Shaping a nanobody against a bacterial DUF1844 protein

The target was a bacterial DUF1844 domain-containing protein, possibly just one domain of it: MEEKLEDKELFKIMFMQLIYTLQNAAVMQLGKVMNPMTNKIEKNLEQAKGTIEMLRMLKAKTAGNLEKQEQEMLDQVVLMLQLNYADEVARDKKNAELKPEVKKEEEKK

The starting binder was a 121-residue nanobody, numbered sequentially along its chain: DVQLQESGGGSVQAGGSLTLSCTASGLDVSFLDIGWYRQAPGKERELIATITGRGRAGYKDSVQGRFIITRDNTGDNTKSTVTLQMNRLKPEDTAVYYCNTFDLRTGEQTWGQGTRVTVSS

Structure prediction before any mutation:
């Protein structure tokens, strides 16, 4: 007999590890931590956006099928990464202008 | 290891204001995103406001424009105090409010014990 309860716990752990892996990639791509293989900050906002969109896709495709802990983790990871992405976009826009001429509140959610 | 202290809360009439405070302590709190969830009786816990390490705030639509989250870190980054100013409170804002930290580097979360807020008609 297949171990249905053990598969459920195993798949929960694997799912959360997948989310954690994507989160770590996004955090590195946002420039928040060094790439451990190069010991350099390797910010790439296009890649970060792509990674966050994969997490949003997982949220959409798993809707209604996650345990509470999984759903809470995924919701929080998506939100936090989106907010931090918006921070980095705003920061890059400000730096490119060399002189801030707009209020911070122009940046939205 | 992150330690949290919550304060504030209590009872207020509709239209009133309250301020919640959450102090997070750790080795480097600048990597923490900090915010509040709330849970009304019989409902699921929901995220209502959060603030990034750089000070970008995000809000749930139901509190947008009424709640203001702000953040002050100590110079050595061992403490962060986050304040939720809740204005124009409505009876539907009645809930237990939980401070939450999210460490961007590790994915670790820490939850406060909860602060009761009651808004009477």
């Amino acid at each position: 007999m297949e171990e249905k309860l053990e598969d459920k716990e195993l798949f929960k752990i694997m799912f959360m590890q997948l989310i954690y892996t994507l989160q770590n990639a996004a955090v590195m791509q946002l420039g928040k931590v060094m790439n451990p293989m190069t010991n350099k900050i390797e910010k790439n906002l296009e890649q970060a956006k792509g990674t966050i969109e994969m997490l949003r896709m997982l949220k959409a495709k798993t809707a209604g099928n996650l345990e509470k802990q999984e759903q809470e983790m995924l919701d929080q990871v998506v939100l936090m990464l989106q907010l931090n992405y918006a921070d980095e976009v705003a920061r890059d826009k400000k730096n490119a202008e060399l002189k801030p001429e707009v209020k911070k509140e122009e940046e939205k959610k | 290891d992150v330690q949290l202290q919550e304060s504030g809360g209590g009872s207020v009439q509709a239209g009133g204001s309250l301020t919640l405070s959450c102090t997070a302590s750790g080795l480097d709190v600048s990597f923490l995103d900090i915010g509040w969830y709330r849970q009304a009786p019989g409902k699921e816990r929901e995220l209502i406001a959060t603030i990034t390490g750089r000070g970008r705030a995000g809000y749930k639509d139901s509190v947008q424009g009424r709640f203001i989250i702000t953040r002050d870190n100590t110079g050595d980054n061992t403490k962060s105090t986050v304040t939720l100013q809740m204005n124009r409170l409505k009876p539907e804002d009645t809930a237990v409010y939980y401070c939450n930290t999210f460490d961007l580097r590790t994915g670790e979360q820490t939850w406060g014990q909860g602060t009761r807020v009651t808004v009477s008609s």

The site was mostly helical. One stretch of the target ran from E72 to R91, with hydrophobic L79, M80 and L83 in the middle, polar Q76 and N84 on either side, and charges toward the ends. Beside it lay a helix bearing Y20, Q23, N24 and V27, and a loop bearing K32 and V33. All the structures and binding effects we will see were computed, and none was measured. Each design was made from the best one so far, the template, and compared with it.

We begin in CDR2, where the R56->K variant of the binder was predicted to keep about the same affinity. The arginine had rested on the target's L83, A86 and D87 and formed a salt bridge with D87. Lysine stayed against L83 and D87 but lost the bridge and the A86 contact, with no evident penalty in this setting. The template kept its arginine.

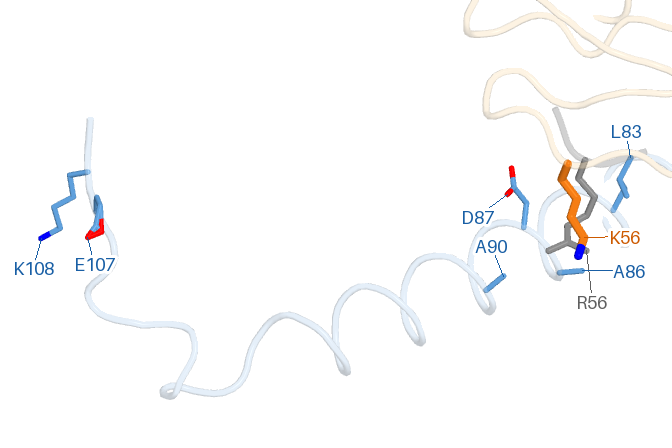
R56->K near the target's L83, A86, D87 and A90, with the old side chain in gray, the new one in orange and target residues in blue. The close-ups each come from a single predicted structure, whose polar contacts are dashed; the text goes by what most predictions agree on, which may be fewer bonds.

With G107->Q engineered into CDR3, the target was expected to find the binder a tighter partner. Glycine had only grazed the target's Y20 and Q23. Glutamine reached across, lay against Y20 and hydrogen-bonded to N24, a natural pairing of two amides. That extra reach probably outweighed losses elsewhere, including the hydrogen bond from the binder's N100 to the target's Q76. This design became the template.

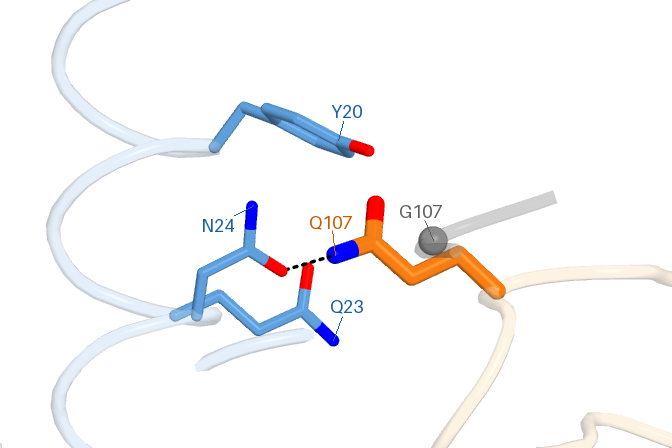
G107->Q with the target's Y20, Q23 and N24.

Introduced at that same position, Q107->F produced no net change in predicted binding. The ring covered the target's Y20, Q23, N24 and V27, but it could not hydrogen-bond to N24, and the binder's L104 lost touch with the target's V27 and N84. The broader packing seems to have just paid for those losses. Glutamine stayed.

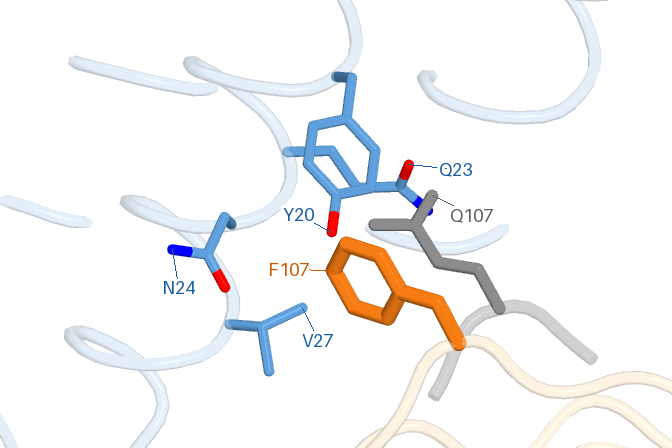
Q107->F with the target's Y20, Q23, N24 and V27.

In the calculations, G58->P in CDR2 appeared to compromise binding severely. Glycine had sat at the edge of contact with the target's L79 and L83. The proline variant could not be placed on the target with confidence, so there were no new contacts to trust. Proline adds bulk and restricts the backbone, and either might have been the trouble. It was discarded.

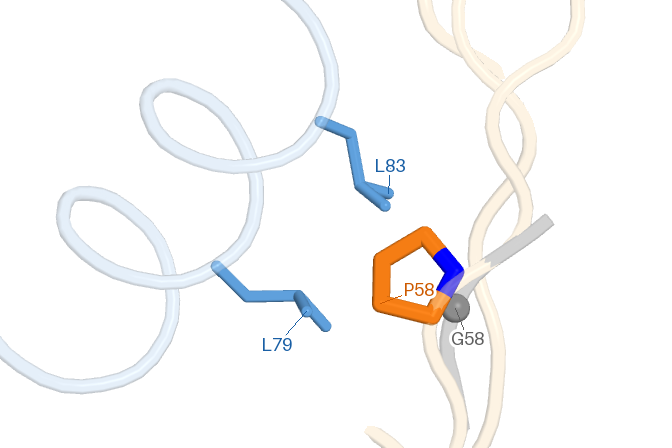
G58->P, with the variant laid onto the earlier pose beside the target's L79 and L83.

The F31->Y variant, altered in CDR1, gained predicted affinity. Phenylalanine had made no consistent contact, and tyrosine just brushed the target's K32. Elsewhere, the binder's D33 and F102 regained contact with the target's M80 and Q23, respectively. A hydroxyl may suit the surroundings of a lysine, but so light a touch does not fully explain the gain. Y31 entered the template.

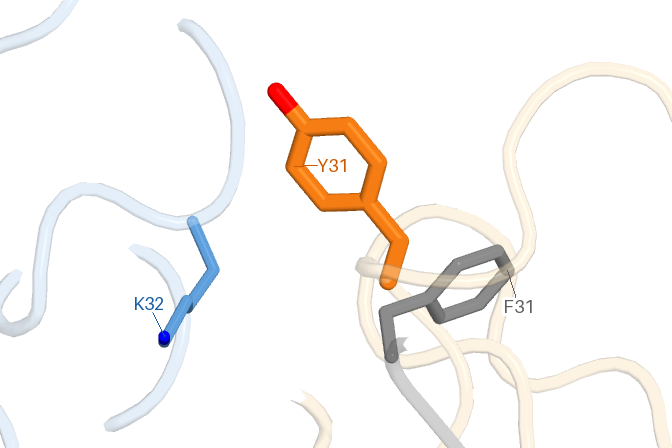
F31->Y with the target's K32.

With D33->Y/R105->L built into CDR1 and CDR3, the target was predicted to find the binder an essentially unchanged partner. The pose, however, was different. The binder's D33 had lain against the target's M80 and hydrogen-bonded to N84, whereas Y33 met the target's V33 and M34. R105 had skimmed the target's K32 and V33, whereas L105 settled on Y20. Neither substitution could be judged separately, and the template stood.

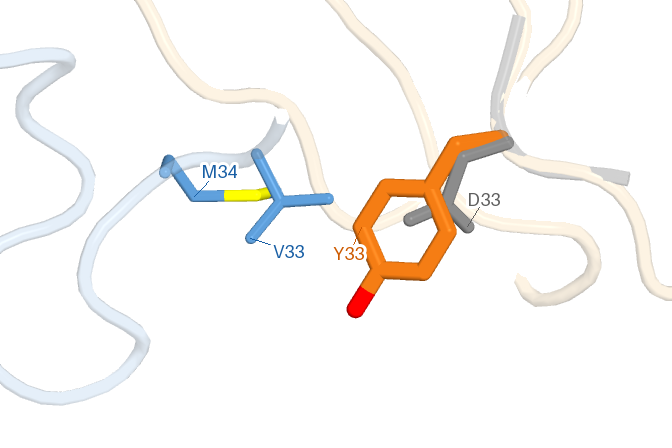
D33->Y near the target's V33 and M34, with the old binder laid onto the new pose.

Placed in the template's CDR2, A57->N produced a loss in computed binding. Alanine and asparagine both made only glancing contact with the target's L83, so the contacts offered no explanation. Alanine was retained.

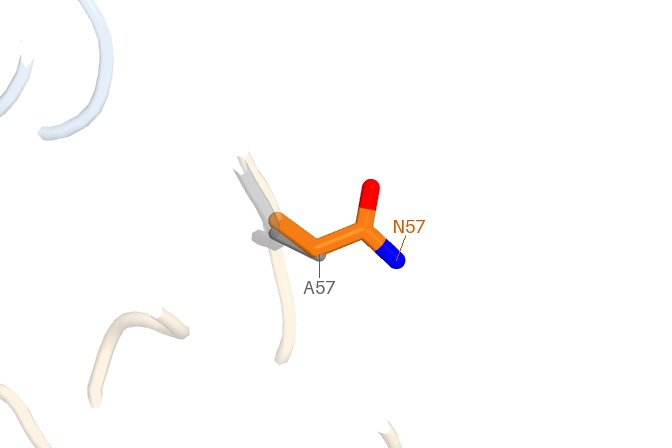
A57->N, with no target residue close enough to be drawn.

According to the modelling, D33->Q appeared to boost binding. Like aspartate, glutamine lay against the target's M80 and hydrogen-bonded to N84. Nearby, the binder's T52 picked up contact with N84, while its R54 lost a salt bridge to the target's E88. A longer, neutral side chain may fit better beside a methionine, on a helix that already carries acidic D87 and E88. Q33 was carried forward.

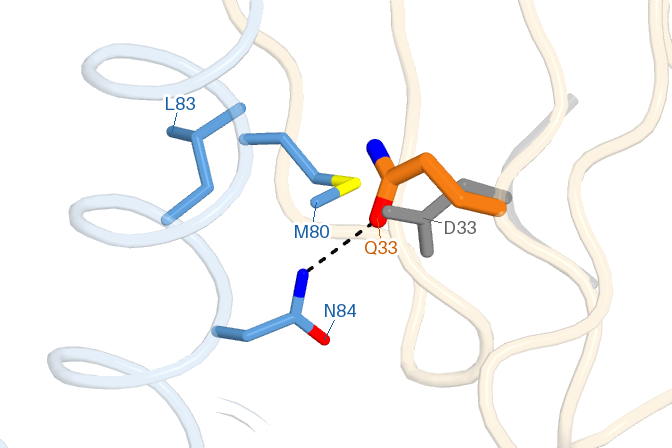
D33->Q with the target's M80, L83 and N84.

The T50->K variant, another change in CDR2, lost a great deal of predicted affinity. In this template, threonine sat against the target's L79, and lysine lay against M80 instead. This is the hydrophobic middle of the site, where a long, charged side chain probably paid heavily for being shielded from water without an acidic partner. Threonine stayed.

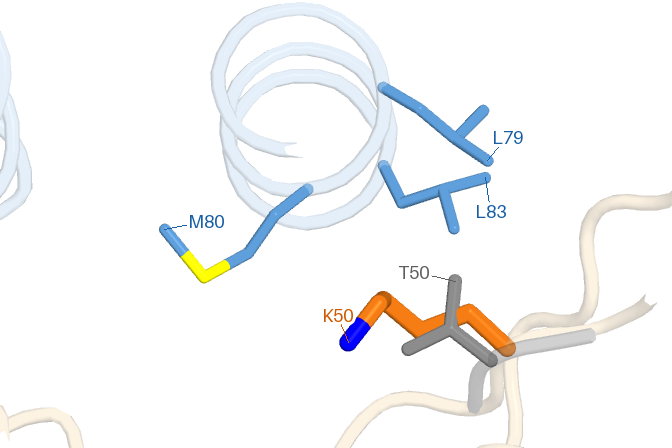
T50->K with the target's L79, M80 and L83.

With L104->E engineered into CDR3, the target was expected to find the binder a much looser partner. By now, leucine spanned the target's V27, K32 and M80. Glutamate formed a salt bridge with K32 but gave up V27 and M80, and the binder's T50 and T52 lost contact with the target's L79 and N84. The new charge pair apparently could not replace the hydrophobic packing, and the design was set aside.

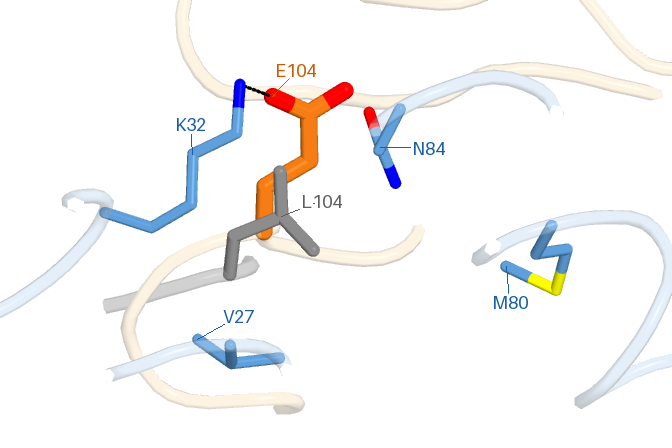
L104->E with the target's V27, K32, M80 and N84.

Introduced into the template, R56->M produced a drop in modelled binding. Methionine preserved the packing on the target's L83, A86 and D87 but could not form arginine's salt bridge. The binder's R54 made bridges to the target's D87 and E88, yet that did not make up the difference. Packing alone seemed insufficient at position 56, and arginine remained.

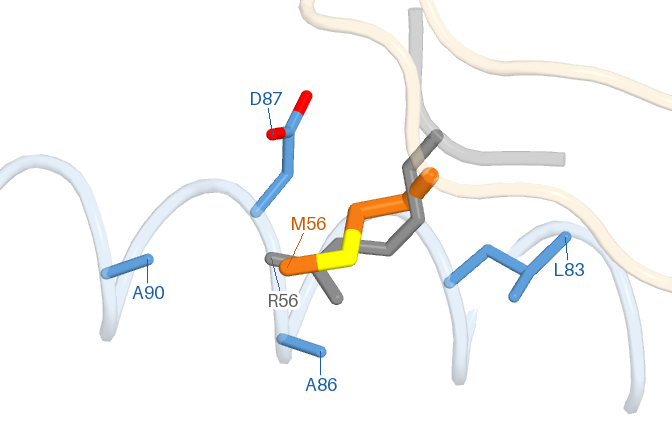
R56->M with the target's L83, A86, D87 and A90.

In the predictions, L104->G appeared to weaken binding drastically. Where leucine had pressed on the target's V27, K32 and M80, glycine only skirted V27, K32 and V33. No charge was added this time, which suggests that losing the hydrophobic side chain was itself costly, though a floppier loop may have contributed. The template kept L104.

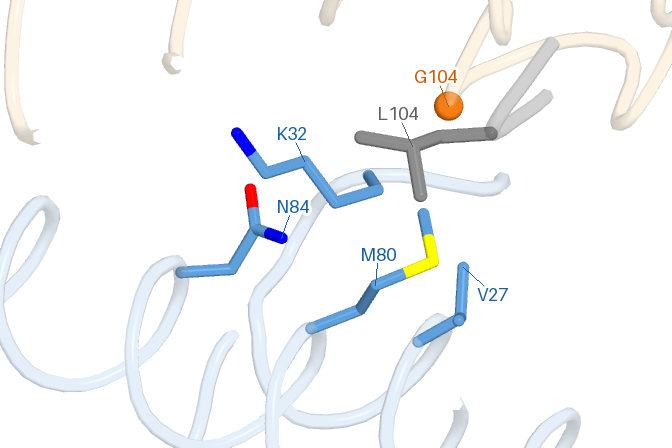
L104->G with the target's V27, K32, M80 and N84.

The G58->Y variant suffered a large loss of predicted affinity. Tyrosine turned glycine's faint contact with the target's L79 and L83 into real packing, which sounds attractive. But the binder's Y37 and L47 came away from the target's Q76, and its T50 came away from L79. The ring probably acted as a wedge between surfaces that had fitted closely. It was not kept.

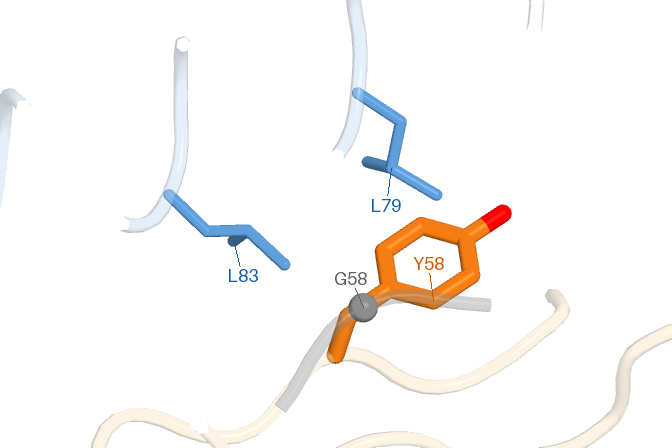
G58->Y with the target's L79 and L83.

When R56->K was engineered into the current template, the target was predicted to find it a looser partner. Lysine covered the target's L83, A86 and D87, but again missed the salt bridge, and the binder's L104 slipped off the target's V27. Arginine's broad guanidinium group may reach D87 more readily. The same substitution had been neutral in the starting binder, so its cost seemed to depend on the surrounding design. R56 stayed.

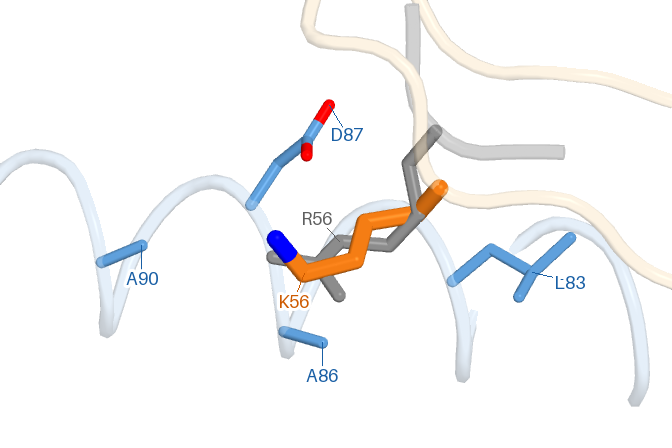
R56->K with the target's L83, A86, D87 and A90.

Introduced into the template, G58->T produced a steep loss in computed binding. Threonine packed against the target's L79 and L83, which glycine had hardly reached, and the binder's Y37, L47 and T50 lost the same contacts as with tyrosine. Taken together, proline, tyrosine and threonine suggested that this position had little room for a side chain, or needed a backbone shape that glycine adopts most easily. Glycine was retained.

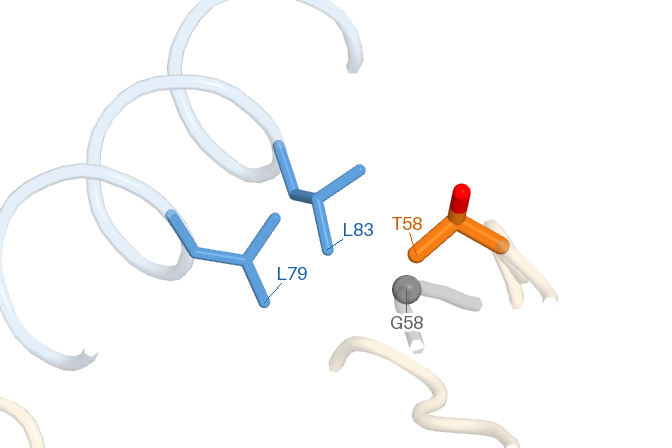
G58->T with the target's L79 and L83.

By the calculations, T52->S/R54->Q in CDR2 appeared to strengthen binding. Serine gave up threonine's packing on the target's L83, N84 and D87 but kept the hydrogen bond to D87. Arginine had lain against the target's D87 and R91, bringing two positive charges together. Glutamine removed that repulsion, stayed against D87 and made hydrogen bonds with it involving the backbone of each chain. The binder's L104 also gained contact with the target's N84. Charge relief and a closer polar fit may both have helped, but neither substitution was tested alone. Both were adopted.

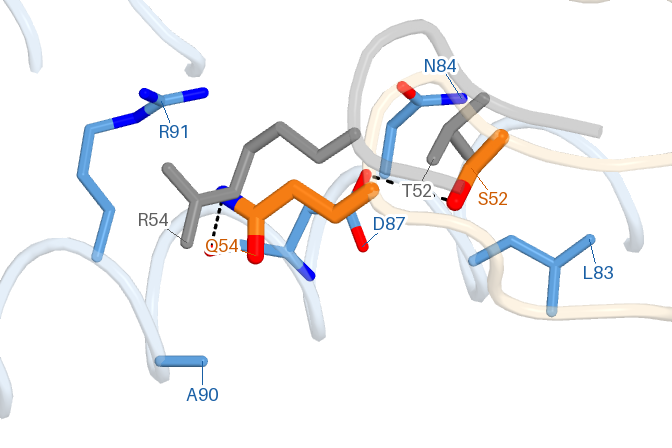
T52->S/R54->Q with the target's L83, N84, D87, A90 and R91.

That design was the best overall, with a confidently modelled interface and far better predicted binding than the start. It carried F31->Y/D33->Q/T52->S/R54->Q/G107->Q: DVQLQESGGGSVQAGGSLTLSCTASGLDVSYLQIGWYRQAPGKERELIATISGQGRAGYKDSVQGRFIITRDNTGDNTKSTVTLQMNRLKPEDTAVYYCNTFDLRTQEQTWGQGTRVTVSS

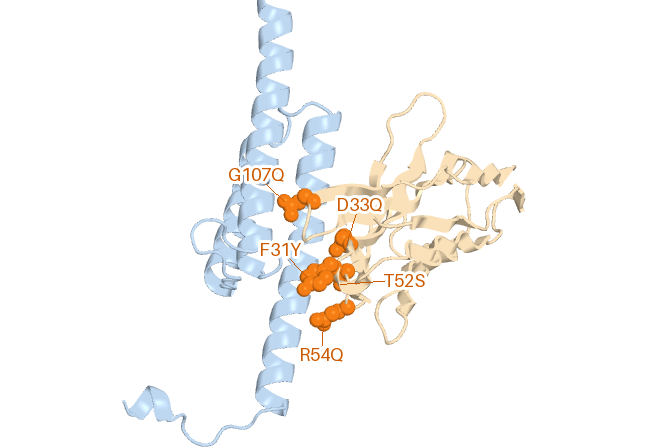
The whole final complex, with the target in pale blue, the binder in pale orange and the side chains that differ from the start as orange spheres.

So what did this target want? At the center, the predictions favored a close, uncharged fit over its L79, M80 and L83. That meant hydrophobic F102 and L104 against M80, a small threonine at binder position 50, and glycine at 58. Around that center they favored well-placed polar groups: the binder's Q33 for the target's N84, and S52 and Q54 together with R56 for the target's D87. The framework contributed too, with Y37 and L47 on the target's Q76, and K60 paired with its E72. Tyrosine was preferred at binder position 31, beside the target's K32. Glutamine at 107 improved on glycine and was matched by phenylalanine, although its contacts were not prominent in the final model.

The predictions argued against a side chain at binder position 58, lysine at 50, asparagine at 57, and stripping or charging the leucine at 104. They also discouraged replacing R56 once the interface had been refined. A new contact or salt bridge was a poor bargain when it came at the expense of the fit across the hydrophobic center.